The target was a nucleotidyltransferase substrate binding protein from Eubacteriales.

Target sequence: MLQKIEHYISALAQLEQAVAIYQKSQQDALYRDGLIQRFEFTVELAWKSIKEYLEDQGSTTPIATPRAVLKEAFAAGVIQDAEEWNKIITARNITSHVYDEKTAEDVAAQICNDFLPLLKALGKFYCD

Starting minibinder sequence: MSEELEFIISLIELHKQIVIDYEEDLDEEYEWDDEGALDPEEFLLKHLKFLIKMIIIYIKRNQ

Predicted complex (target, then binder):
């Protein structure tokens, strides 16, 4: 298994645990903010592991940004929901700066409800 | 160890792995240019500040 893929799978497992803990905590701010940090790390590893995978498959396209990687991943069938993955990148960009409570609550809800399934699907793709 | 402390510690371990990954990527041609994204050093620094914030919250809750 390629190195970035191994790191992605490990980060994803921690993100899954963080979602469960956050939800059990009734949306506690400490667990919410730690969930967001795990999300940001998992997203970084998502596009970097995809880049590593595509290069291993023979891609010669100079892939320089997360959105460019995701576009090629969609064309190659690695991911299925290109527009939703773009929302993942937007959410990562929003949370990468200082954020208020409202933003944190909104993004945490998106992570749990909308984004985690896509991140898990990528993990499943690597393991099939 | 409390659930909160375990949660913070596991995040520290993940952060260490991310730092190692960035160090390995320094010799590669990456562009960090995405709208609204921080460069790698700012990203790592932001996360360190956030870990400190979480530790302070933990200490205050357990006084």
């Amino acid at each position: 298994m390629l190195q970035k893929i191994e790191h992605y799978i490990s980060a994803l497992a921690q993100l899954e645990q963080a979602v469960a803990i956050y939800q059990k905590s009734q949306q506690d701010a400490l667990y919410r903010d730690g969930l967001i940090q795990r999300f940001e790390f998992t997203v970084e590893l998502a596009w970097k592991s995809i880049k590593e995978y595509l290069e291993d498959q023979g891609s010669t396209t100079p892939i320089a940004t997360p959105r460019a990687v995701l576009k090629e991943a969609f064309a190659a069938g690695v991911i299925q929901d290109a527009e939703e993955w773009n929302k993942i990148i937007t959410a990562r960009n929003i949370t990468s700066h200082v954020y208020d409570e409202k933003t944190a609550e909104d993004v945490a809800a998106q992570i749990c409800n909308d984004f985690l399934p896509l991140l898990k699907a990528l993990g499943k793709f690597y393991c099939d | 160890m409390s659930e909160e402390l375990e949660f913070i510690i596991s995040l520290i371990e993940l952060h260490k792995q991310i730092v190692i990954d960035y160090e390995e990527d320094l010799d590669e041609e990456y562009e960090w240019d995405d709208e609204g994204a921080l460069d790698p050093e700012e990203f790592l620094l932001k996360h360190l500040k956030f870990l400190i914030k979480m530790i302070i919250i933990y200490i205050k809750r357990n006084q």

Every structure and every change in binding described here was predicted by computation, and none was measured.

The I18R mutation boosted predicted affinity for the target. In the binder's first helix, I18 had rested against the target's F41 and L45. Arginine kept the F41 contact and added a hydrogen bond to Q37 and salt bridges to E40 and E44, as the binder shifted its seating. Its long stem and positive tip seemed to suit an aromatic ring bordered by acids, despite the target's R92 nearby. This mutant became the parent sequence, the design on which further changes were made.

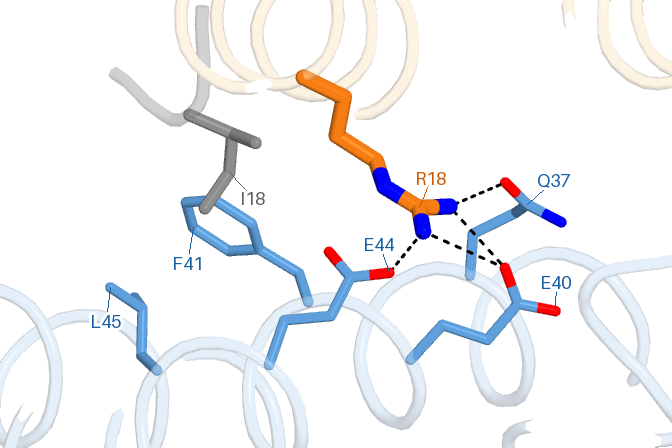
I18R beside the target's Q37, E40, F41 and E44, with the old side chain gray, the new one orange and target residues blue. Only one of the repeated predictions is pictured each time, with dashes for its possible hydrogen bonds; the text follows the consensus of the predictions, so the two can differ.

L11N was predicted to be neutral for binding, relative to the parent sequence. In the first helix, leucine had lain against the target's G34. Asparagine hydrogen-bonded to that residue's backbone and to Q37 and R38, but the binder's S10 lost its bonds to R38, perhaps cancelling the gain. The change was not kept.

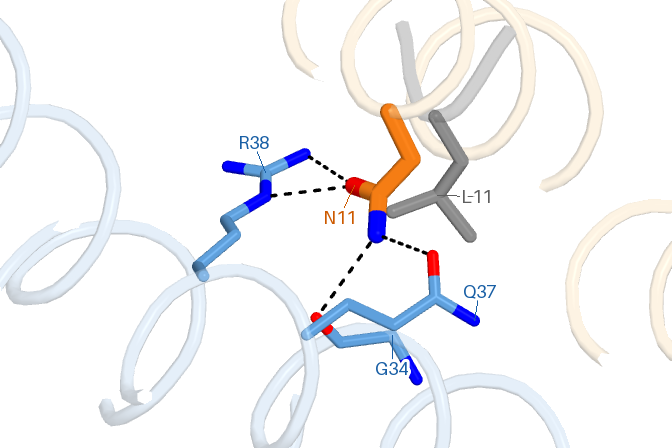
L11N with the target's G34, Q37 and R38.

F50T rendered the binder less potent in the prediction. From the second helix, phenylalanine had covered the target's D33 and Q37. Threonine reached only Q37, and the binder shifted. The small side chain probably covered too little surface, and F50 stayed.

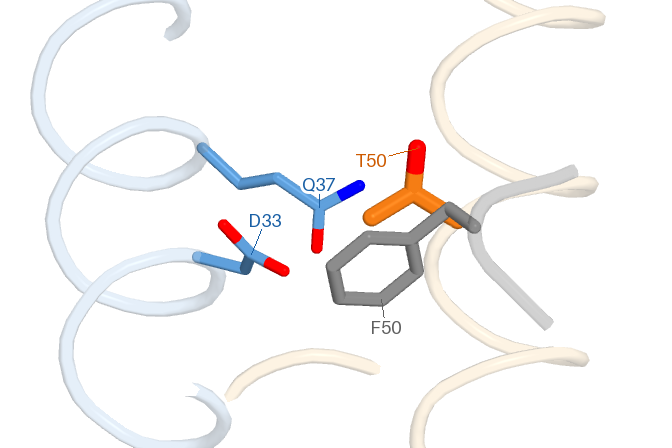
F50T with the target's D33 and Q37.

The H47E variant was expected to bind far less strongly. This second-helix histidine had only grazed the target's Q37, and glutamate found no lasting partner. Elsewhere, the binder's I8, L14 and Q17 lost packing contacts. So faint an original contact hardly explained so large a drop, and the parent sequence stood.

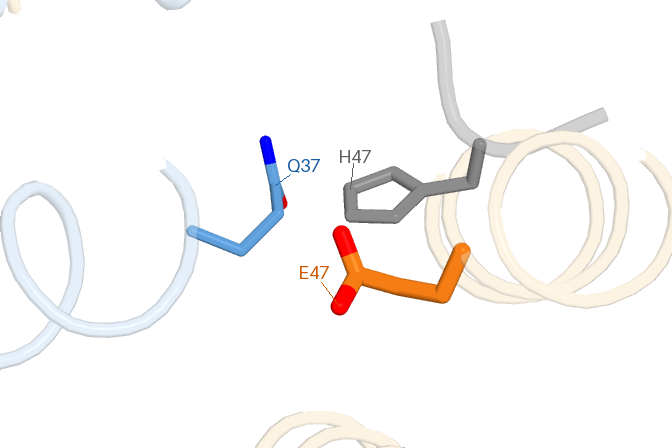
H47E with the target's Q37.

Computed for F7W: tighter binding to the target. Early in the first helix, phenylalanine had sat against the target's L30, Y31 and G34. Tryptophan kept all three, extended to A18 and I21, and hydrogen-bonded to the backbone of L30. Fuller coverage of this largely hydrophobic patch plausibly helped, and W7 entered the parent sequence alongside R18.

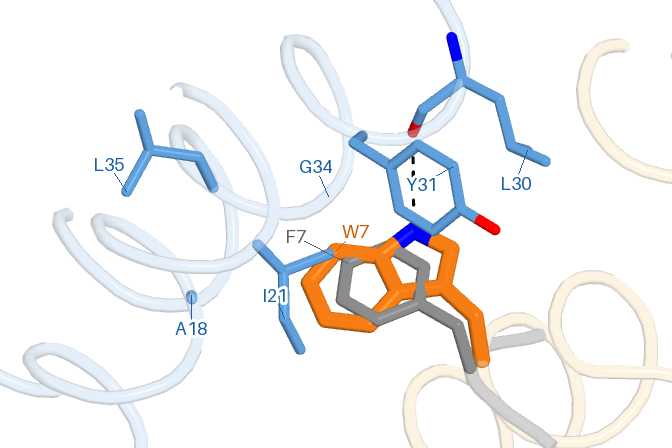
F7W among the target's A18, I21, L30, Y31 and G34.

The sequence containing D25W was predicted to bind more loosely. At the end of the first helix, aspartate had formed a salt bridge with the target's K48. Tryptophan lay against W47 and K48 instead, while several binder loop contacts disappeared. The added bulk apparently did not repay the lost charge pair, so D25 remained.

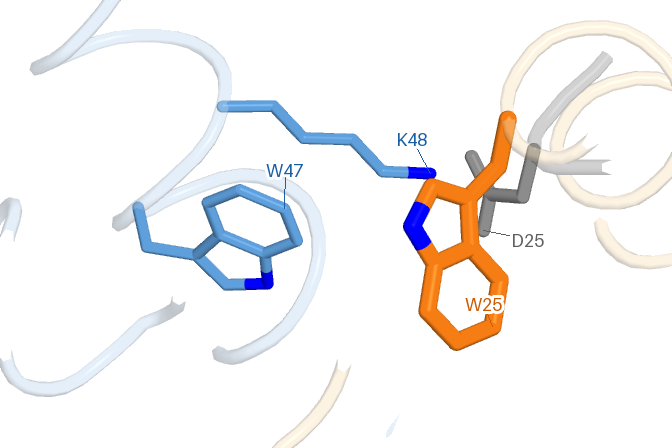
D25W with the target's W47 and K48.

The I57T mutation compromised predicted affinity. Both residues touched the target's L30 from the second helix, but threonine is smaller and more polar, presumably a poorer partner for leucine. The binder's I8 also lost its hold on L30. The change was dropped.

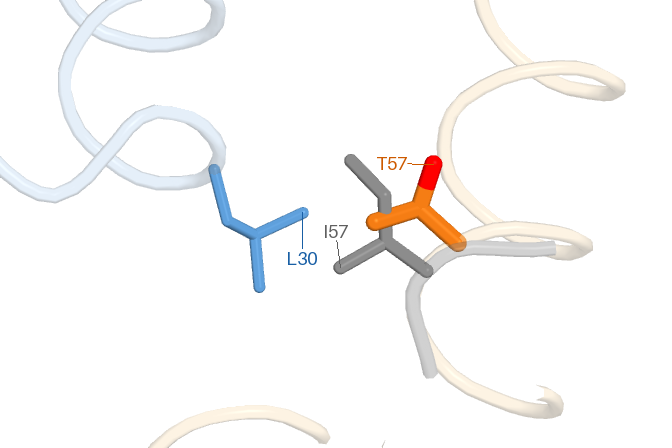
I57T with the target's L30.

Together, E4S, W7F and L45K were predicted to be very detrimental to binding, relative to the parent sequence. Near the binder's N-terminus, E4 had leaned on the target's L30, whereas serine only brushed Y31. Phenylalanine at position 7 gave up A18, I21 and the backbone bond to L30. Binder position 45, in the second helix, made no lasting target contact with either side chain. The loss could not be assigned to one change, and none was kept.

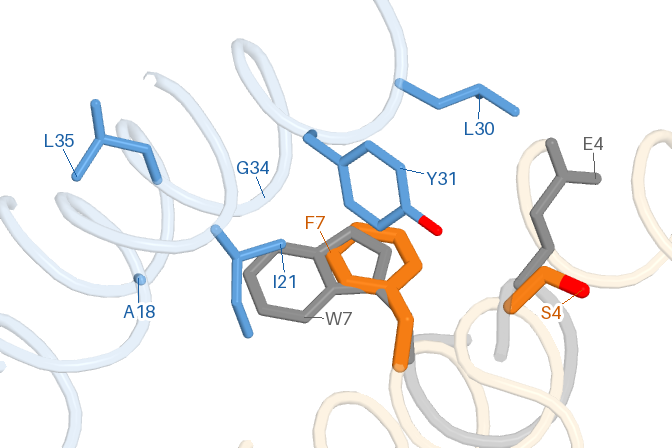
W7F and E4S with the target's A18, I21, L30, Y31 and G34.

E4S alone rendered the binder less potent in the model. Serine exchanged packing on the target's L30 for a backbone hydrogen bond to Y31, and the binder's R18 lost its salt bridge to the target's E44. Those losses may have outweighed new salt bridges from the binder's D21. E4 stayed, although this smaller drop did not account for the whole of the preceding one.

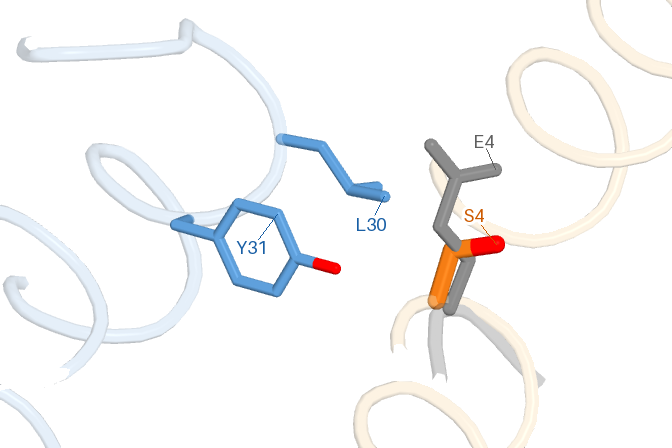
E4S with the target's L30 and Y31.

The variant combining W7F, L11N and H47E was predicted to bind more strongly. This time phenylalanine retained all of tryptophan's packing partners and added the target's R38, with a backbone hydrogen bond there replacing the one to L30. N11 again bonded to the target's G34, Q37 and R38. E47 settled against Q37, though close to the like-charged E40.

Earlier, L11N alone had looked neutral, H47E alone very harmful, and tryptophan preferable to phenylalanine. The effects thus appeared to depend on one another, and no single change could take the credit. The new parent sequence carried F7, N11, R18 and E47.

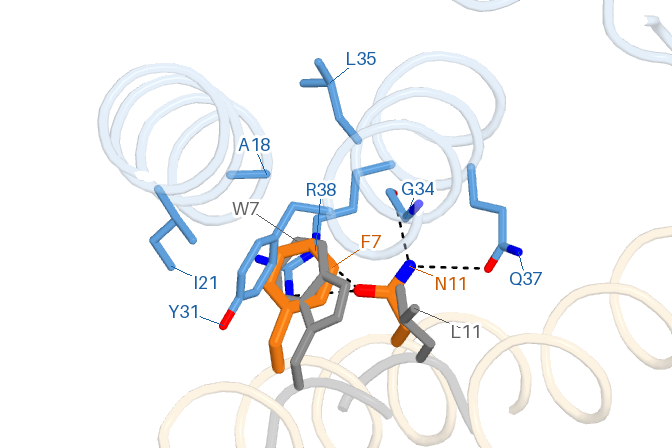
W7F and L11N with the target's A18, I21, Y31, G34, Q37 and R38.

Computed for D34Y: weaker binding. In the binder's loop, aspartate had scarcely reached the target's P66. Tyrosine packed against it, but the binder's A37 left the target's N93, and its D21 lost salt bridges to K4 and K48. The ring may have unsettled more than it secured, and it was not retained.

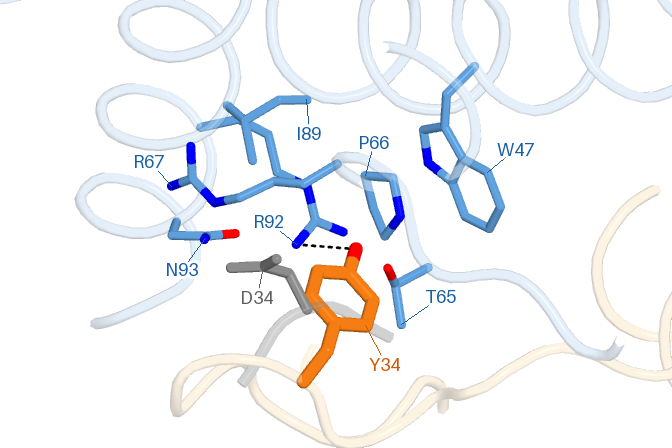
D34Y with the target's P66, R67, R92 and N93.

The sequence containing Y30D was predicted to bind far more loosely. The loop tyrosine had lain along the target's K48 and K51, while aspartate made only glancing contact with T65. The binder moved, losing the hydrogen bond from its G36 to the target's H97. The ring had probably helped anchor the loop, and Y30 stayed.

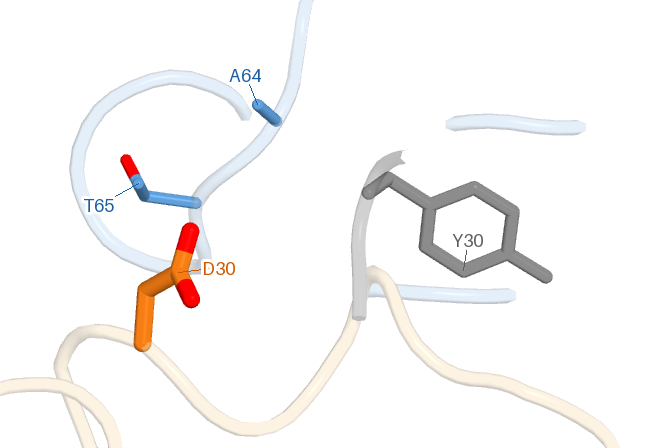
Y30D near the target's A64 and T65, with the old binder laid onto the new pose.

The combined E6K, R18M and E47H mutations compromised predicted affinity. Binder position 6, in the first helix, had no persistent target contact before or after. Methionine kept arginine's contact with the target's F41 but lost the E44 salt bridge. Histidine at 47 still touched Q37 and replaced a like-charge approach to E40 with a hydrogen bond. That looked favorable locally, yet the set as a whole was rejected.

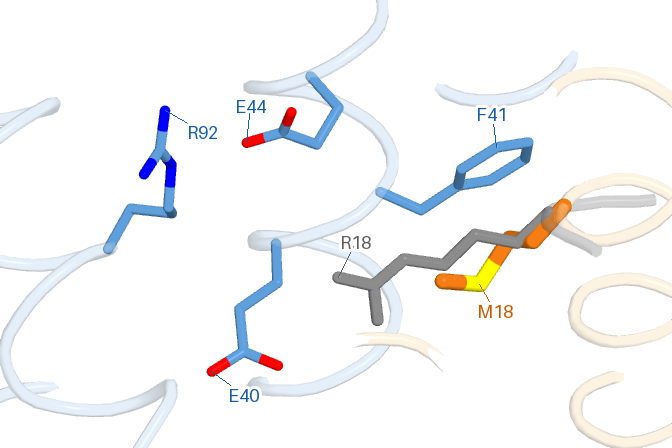
R18M with the target's E40, F41, E44 and R92.

Y30F was modelled as neutral for binding, relative to the parent sequence. Phenylalanine left the target's K48, kept K51, and reached W47, A64, T65, P66 and V69. Set beside Y30D, this suggested that the ring mattered and the hydroxyl was dispensable. The extra contacts brought no clear gain, so tyrosine remained.

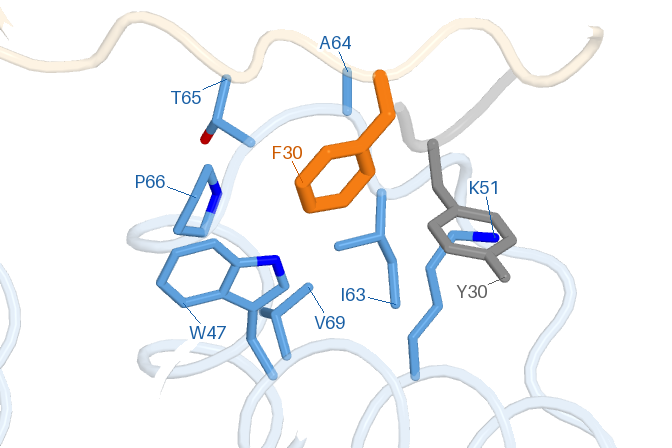
Y30F among the target's W47, K51, A64, T65, P66 and V69.

R18M alone rendered the binder less potent in the prediction. Methionine packed against the target's F41, E44 and L45 but could not form arginine's salt bridge to E44. Both isoleucine and methionine had now fallen short of arginine, pointing to the value of positive charge here. R18 was retained.

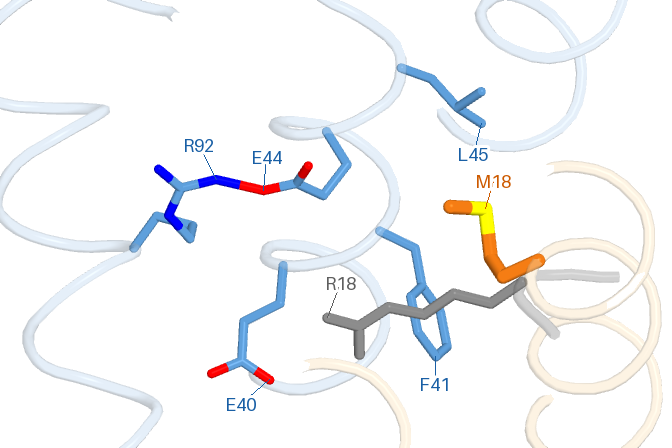
R18M with the target's E40, F41, E44, L45 and R92.

The E3R variant was expected to bind about as strongly as the parent sequence. At the start of the first helix, glutamate had skimmed the target's I21 and Y31, and arginine skimmed only Y31. The position seemed too peripheral for a charge reversal to matter, and the change was set aside.

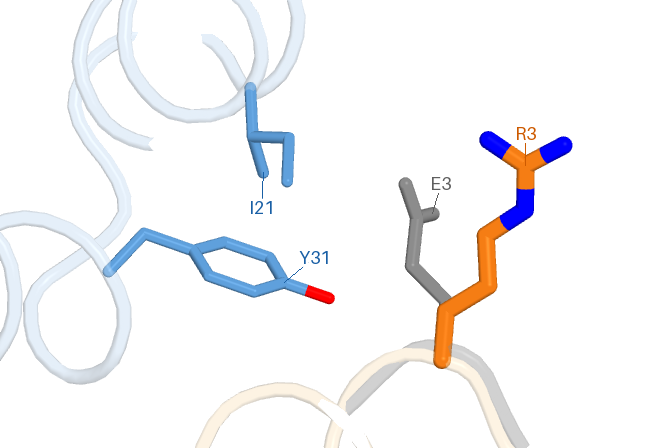
E3R with the target's I21 and Y31.

Computed for L38T: essentially unaltered binding. The loop leucine had packed on the target's S96 and H97, with a backbone hydrogen bond to S96. Threonine still touched S96 and hydrogen-bonded to both. This polar edge apparently accepted either arrangement, and L38 stayed.

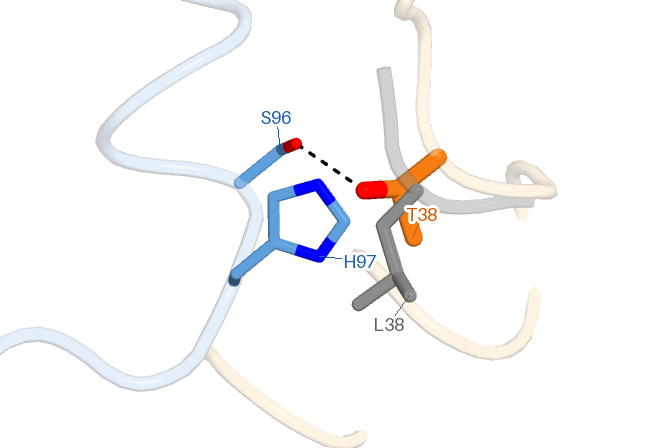
L38T with the target's S96 and H97.

The sequence containing E4S, Y30D and G36N was predicted to bind far more loosely. S4 kept a backbone bond to the target's Y31 but no longer packed on it. In the loop, N36 lost glycine's backbone bond to the target's H97. D30 now touched the target's W47 and formed a salt bridge with K51, yet the drop resembled that of Y30D alone. This fitted a need for the ring, though the other changes could have contributed. None was adopted.

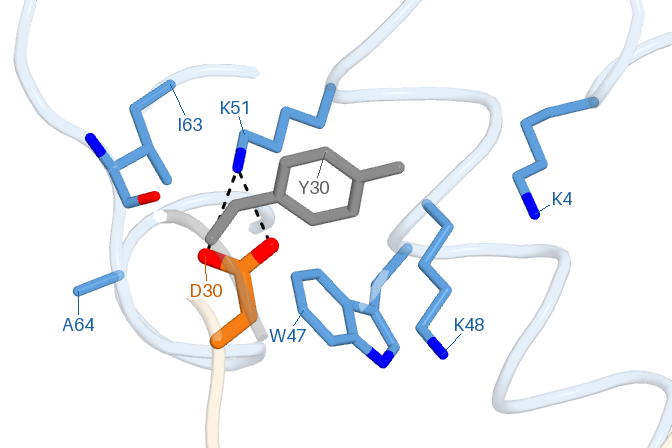
Y30D with the target's W47, K48 and K51.

The combined E4S, K16E and G36N mutations compromised predicted affinity. Here S4 preserved both contacts with the target's Y31, and N36 preserved the bond to H97. Binder position 16, in the first helix, stayed clear of the target. Elsewhere, the binder's D21 lost its salt bridges to the target's K4 and K48. The local contacts did not explain the decline, and the parent sequence stood.

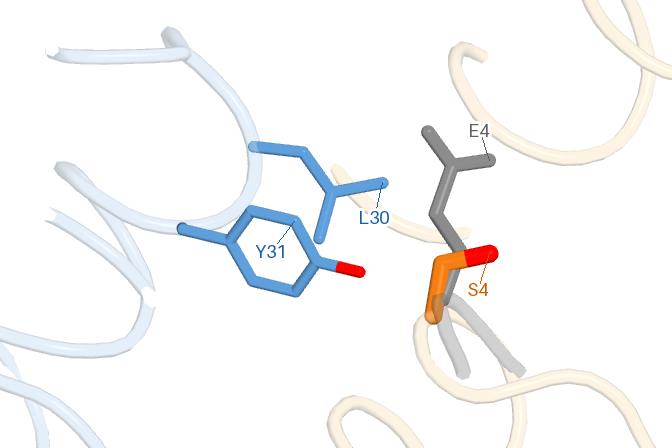
E4S with the target's L30 and Y31.

The best design overall therefore differed from the start by L11N, I18R and H47E, with position 7 back at phenylalanine. It was predicted to bind far better than the starting design, through a confidently modelled interface.

Final sequence: MSEELEFIISNIELHKQRVIDYEEDLDEEYEWDDEGALDPEEFLLKELKFLIKMIIIYIKRNQ

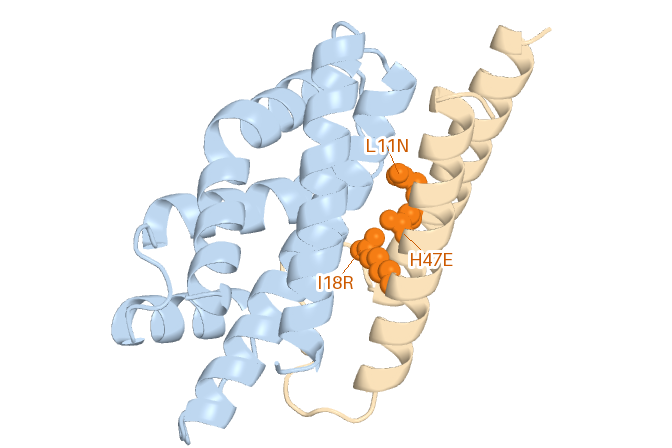
The final complex, with the target pale blue, the binder pale orange and the side chains that differ from the start as orange spheres.

What the predictions favored, along the binder's first helix, was an aromatic residue at 7 against the target's A18, I21, L30 and Y31, arginine at 18 across F41 and toward E44, and aspartates at 21 and 25 facing K4 and K48. In the loop they favored a ring at 30 beside the target's K51. In the second helix they favored a large side chain at 50 over the target's D33 and a hydrophobic one at 57 against L30. N11, bonding to the target's G34, Q37 and R38, and E47, against Q37, were favored only in combination, with F7.

Binder positions 3 and 38 tolerated the changes tried. The predictions argued against serine at 4, methionine or isoleucine at 18, aspartate at 30, threonine at 50 or 57, bulky rings at 25 or 34, and introducing E47 on its own.